Substitutions in an antibody Fv against an Oceanospirillales methyltransferase

The target is a class I SAM-dependent methyltransferase from Oceanospirillales: MAFLMASAIVAYTIINGIGPTPTNGRVIRQLDKILPEKADGDVMDLGAGWGRVAIYLARRYLDNRVLAIENCPPVWLVCWIRAKLSGNTNLTVKLGNIYKESLEDAGLVYCYLYPGAMKKLAPQLRFMPPRSVIISNTFSLPDYEVDKTCQAKDVWKSPLYRYRLSQ

The starting Fv, numbered sequentially along each chain, is: VH: EVQLVESGGGLVQPGGSLRLSCAASGLIIEYVSMSWVRQAPGKGLEWVSVFDPYGETDNADSVKGRFTISRDNSKNTLYLQMNSLRAEDTAVYYCARLGDTEDSNVWGQGTTVTVSS VL: DIQMTQSPSSLSASVGDRVTITCRASQSIGTNLNWYQQKPGKAPKLLIYAASRRLSGVPSRFSGSGSGTDFTLTISSLQPEDFAIYYCQEDYDENGIYTFGPGTKVDIK

Every structure and change in binding here is predicted, not measured.

The first step is VH S33->R in CDR-H1, which is predicted to be severely detrimental to binding. The serine hydrogen bonds to target D32 through both backbone and side chain. Arginine might seem a natural partner for an aspartate, but this variant cannot be placed reliably on the target. The long side chain may simply lack room. The starting design remains the parent.

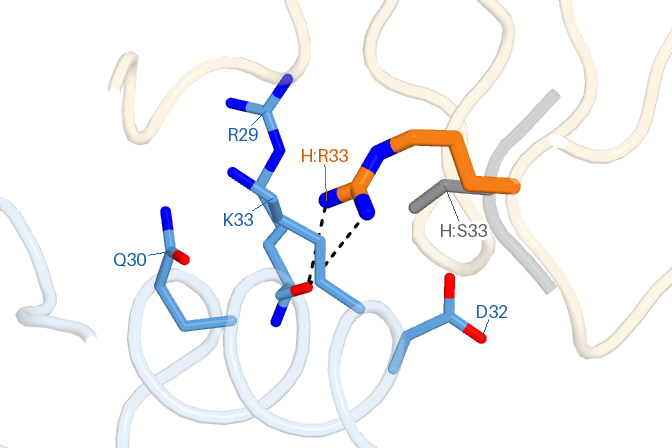
VH S33->R, with the old side chain in gray, the new one in orange, and target R29, Q30, D32 and K33 in blue. Here and below, any dashes link polar atoms that lie close in one sampled model; the discussion ignores those that don't recur across predictions.

Next come VH I28->T, VL R53->K and VL G96->H together, and we'd expect stronger binding than the parent's. In CDR-H1, the threonine gives up a glancing contact with target L62. In CDR-L2, the lysine keeps the arginine's salt bridges to target E145 and D147. In CDR-L3, where glycine only skims the surface, histidine rests against target R29 and K33 and hydrogen bonds to D32 and the R29 backbone. Elsewhere, VL Y49 gains a hydrogen bond to target D147, while CDR-H2 loses two salt bridges. The histidine is a plausible contributor, but it is not tested alone. All three substitutions carry forward.

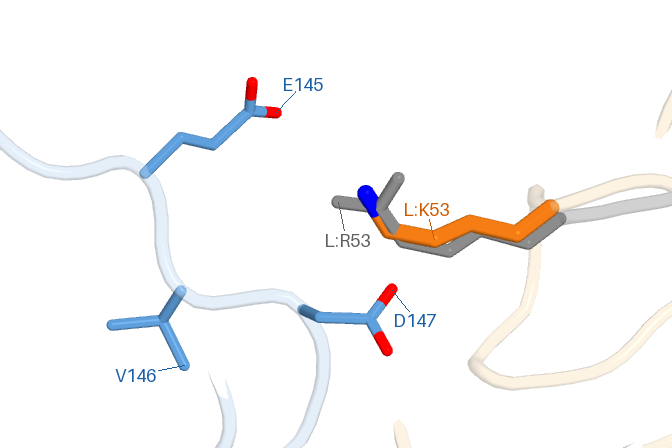
VL R53->K beside target E145, V146 and D147.

Against this new parent, VH S104->T, VL Y49->N and VL Y98->E are predicted to make a far poorer binder. In the parent, VH S104 lies against target E37, the framework residue VL Y49 leans on and hydrogen bonds to target D147, and VL Y98 grazes target K33. The variant has no trustworthy bound structure, so blaming the loss of the aromatic rings is only a guess. None of the three is kept.

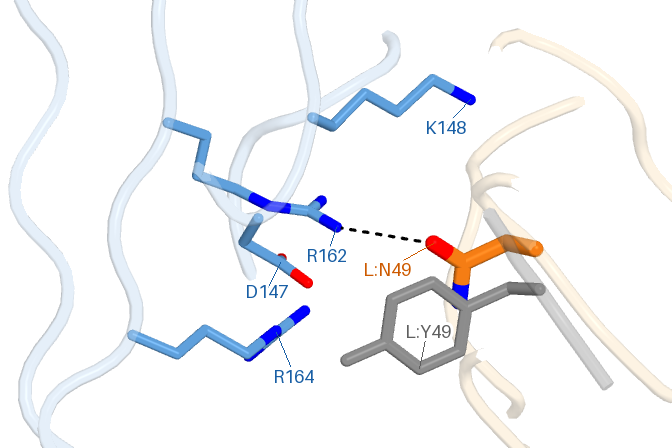
VL Y49->N with target D147, K148, R162 and R164.

VH Y31->F comes out equivalent to the parent in predicted binding. Either ring at this CDR-H1 position sits against target R59 and R60, and the backbone hydrogen bond to target Y56 survives. The hydroxyl therefore looks dispensable, but with nothing gained, tyrosine stays.

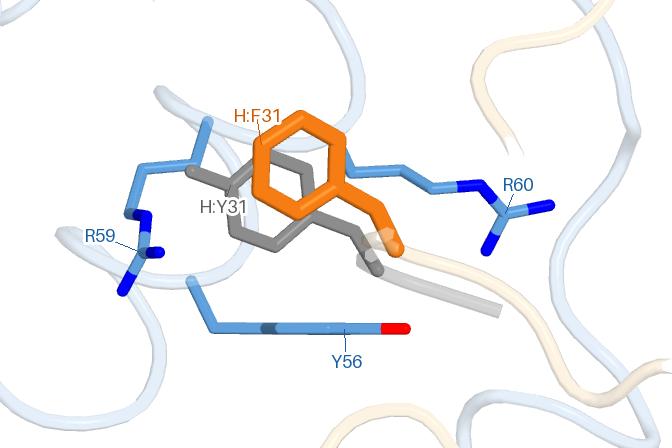
VH Y31->F with target Y56, R59 and R60.

The VL K53->Q variant shows poorer modelled binding. Lysine pairs with target E145 and D147, whereas neutral glutamine loses both salt bridges and only brushes D147. This acidic patch seems to need a positive charge, with polarity alone falling short. The parent keeps lysine.

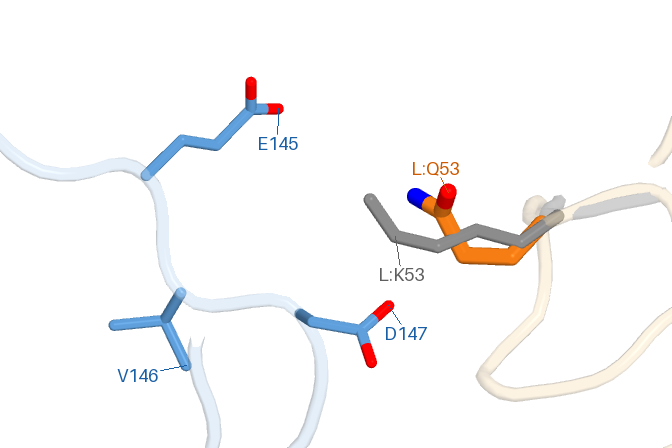
VL K53->Q near target E145, V146 and D147.

For binding, VH S33->G is predicted to be neutral. Glycine loses the side-chain hydrogen bond to target D32 but retains the backbone one. Taken with the arginine result, this suggests that small size and backbone access matter more here than the hydroxyl. Serine is retained.

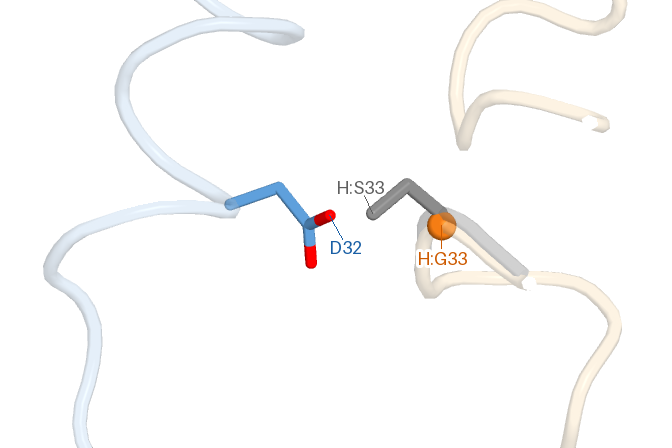
VH S33->G next to target D32.

With VH Y31->W, VL Y49->F and VL Y92->F combined, we'd expect weaker binding than the parent's. Tryptophan keeps the backbone hydrogen bond but lies against target Y56 and R59 instead of R59 and R60. VL F49 has no hydroxyl to offer target D147, and VL F92 loses a backbone hydrogen bond to target K33. VL H96 also gives up some of its hold on that helix. Any of these losses could contribute, and the set is dropped.

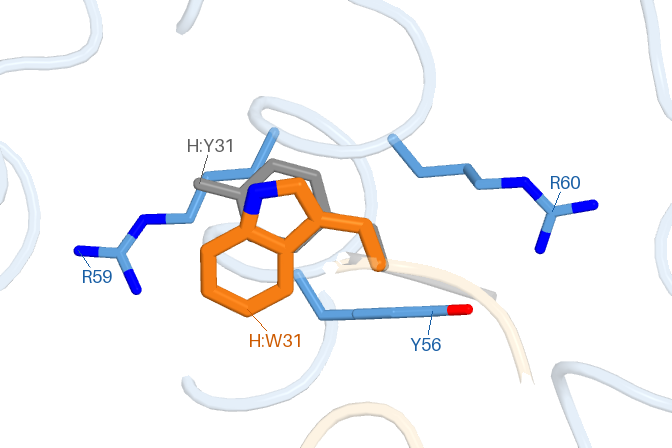
VH Y31->W with target Y56, R59 and R60.

VL K53->H is predicted to leave the Fv a poorer binder. Like glutamine, histidine forms neither salt bridge and hardly reaches target D147. It is shorter than lysine and mostly uncharged at neutral pH, which fits a preference for a long, positive side chain. Lysine stays again.

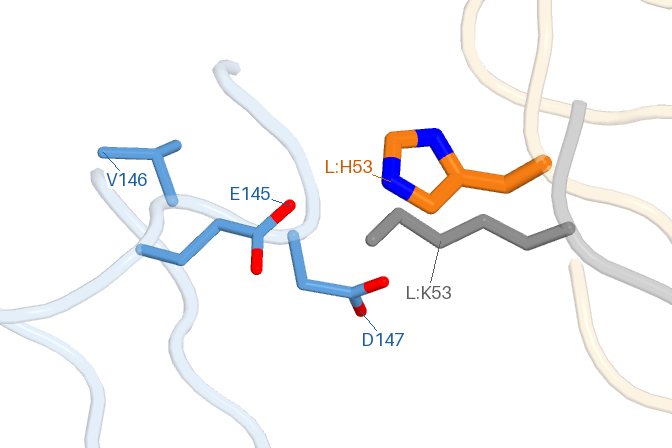
VL K53->H beside target E145, V146 and D147.

VH V32->R in CDR-H1 beats the parent in predicted binding. Valine merely rests against target R60. Arginine keeps that contact, hydrogen bonds to the R60 backbone and forms a salt bridge with target E37. Those additions apparently outweigh both the closeness of two positive charges and the loss of VH Y31's contact with target R60. This variant becomes the parent.

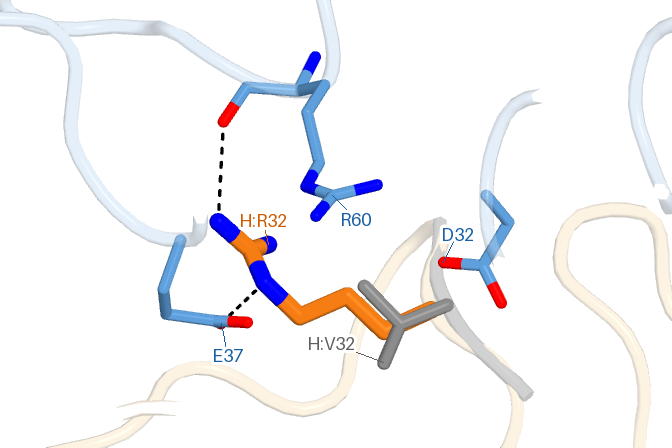
VH V32->R among target D32, E37 and R60.

The VH Y54->L variant shows better computed binding. In CDR-H2, tyrosine contacts target I28 and Y56, while leucine settles against G25, I28 and R29 along one target helix. A smaller, branched hydrophobic side chain may fit that surface more snugly. VL Y92 also gains contacts with target K33, Q151 and K153, so some of the benefit may be indirect. Leucine carries forward.

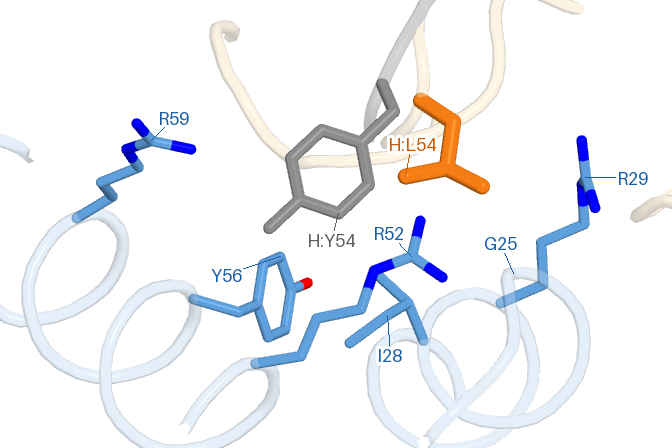
VH Y54->L with target G25, I28, R29, R52, Y56 and R59.

The reversion VL K53->R is predicted to be neutral for binding. In the current parent, lysine forms a salt bridge with target E145 and lies against D147. Arginine bridges to both and adds hydrogen bonds to the target backbone at V146 and D147, yet these extra contacts bring no clear gain. Charge appears to be what counts, which also makes VL R53->K an unlikely source of the earlier improvement. Lysine remains.

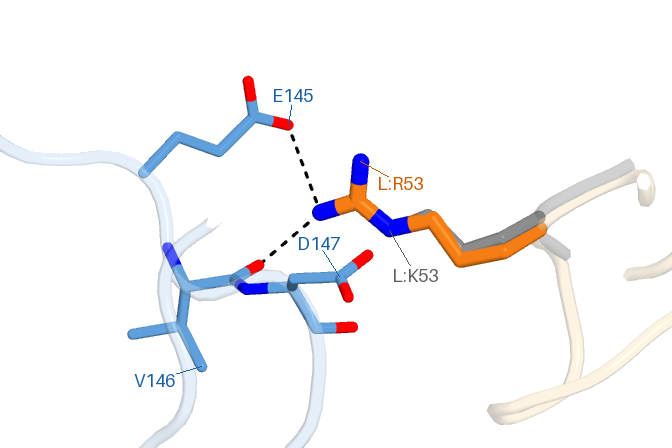
VL K53->R near target E145, V146 and D147.

For VH L27->F, VH R97->L and VL A50->V together, we'd expect much weaker binding than the parent's. VH R97 in CDR-H3 forms salt bridges with target D32 and E37 and hydrogen bonds to the D32 backbone, whereas leucine makes no lasting contact. VH F27 loses its predecessor's contact with target E37, and VL V50 picks up one with target K148. CDR-H1 also loses hydrogen bonds to target Y56 and R60. Removing the arginine from two acidic partners is a likely cause, although this step cannot separate the three substitutions. All are discarded.

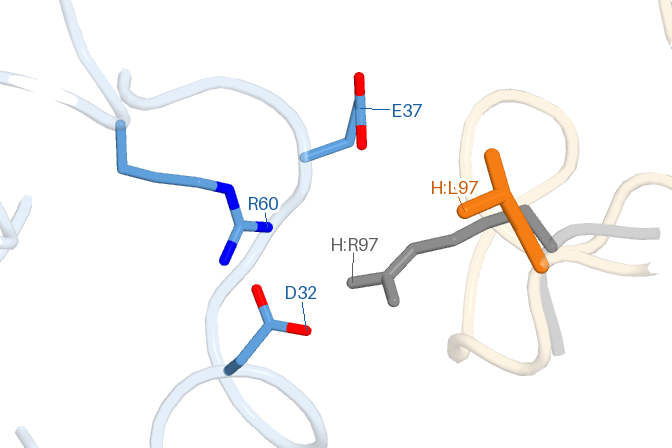
VH R97->L with target D32, E37 and R60.

VH T101->E in CDR-H3 is predicted to leave binding about unchanged. Threonine only grazes target R164. Glutamate forms a salt bridge with it, touches target P36 and hydrogen bonds to the E37 backbone. However, VH R97 loses its salt bridge to target E37, which may cancel the gain. Threonine stays.

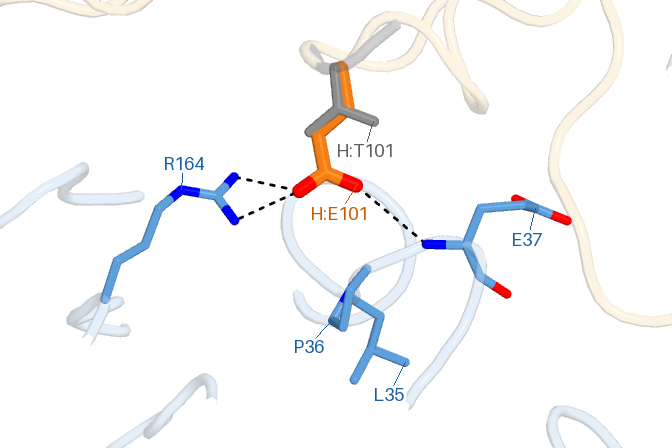
VH T101->E with target L35, P36, E37 and R164.

VL Y49->S comes out worse than the parent in predicted binding. Tyrosine supplies both packing and a hydrogen bond at target D147. Serine makes no stable contact, and VL K53 stops resting against that aspartate too. A hydroxyl alone seems insufficient without the ring to carry it to the target, and tyrosine is kept.

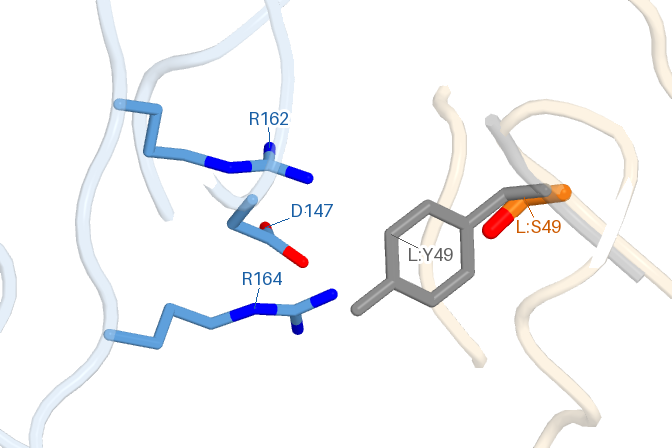
VL Y49->S beside target D147, R162 and R164.

The best design overall carries VH I28->T, V32->R and Y54->L with VL R53->K and G96->H. It is predicted to bind far better than the start, and its interface is modelled with confidence.

Its sequence is: VH: EVQLVESGGGLVQPGGSLRLSCAASGLTIEYRSMSWVRQAPGKGLEWVSVFDPLGETDNADSVKGRFTISRDNSKNTLYLQMNSLRAEDTAVYYCARLGDTEDSNVWGQGTTVTVSS VL: DIQMTQSPSSLSASVGDRVTITCRASQSIGTNLNWYQQKPGKAPKLLIYAASKRLSGVPSRFSGSGSGTDFTLTISSLQPEDFAIYYCQEDYDENHIYTFGPGTKVDIK

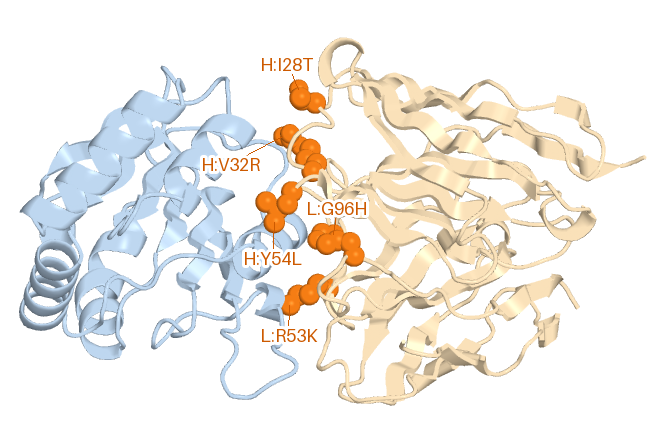
The whole final complex, with the target in pale blue, the Fv in pale orange, and side chains that differ from the start as orange spheres.

For this target, the predictions favor positive charge at two acidic patches. Target D32 and E37 are met by VH R97, with VH R32 joining at E37, while target E145 and D147 accept either lysine or arginine at VL 53. They also favor tyrosine at VL 49, leucine over tyrosine at VH 54, a small residue at VH 33, and tyrosine or phenylalanine at VH 31. VL H96 appears to suit the helix bearing target R29 and K33, though it arrives alongside other substitutions. Acidic VH D52, VH D100, VL D91 and VL E94 pair with basic target residues in the model, but are never varied.

The predictions argue against arginine at VH 33, glutamine or histidine at VL 53, and a short side chain at VL 49. Less directly, they also warn against making VH 97 hydrophobic. They favor judging each new contact by what it does to the existing ones, since an added salt bridge does not always improve predicted binding.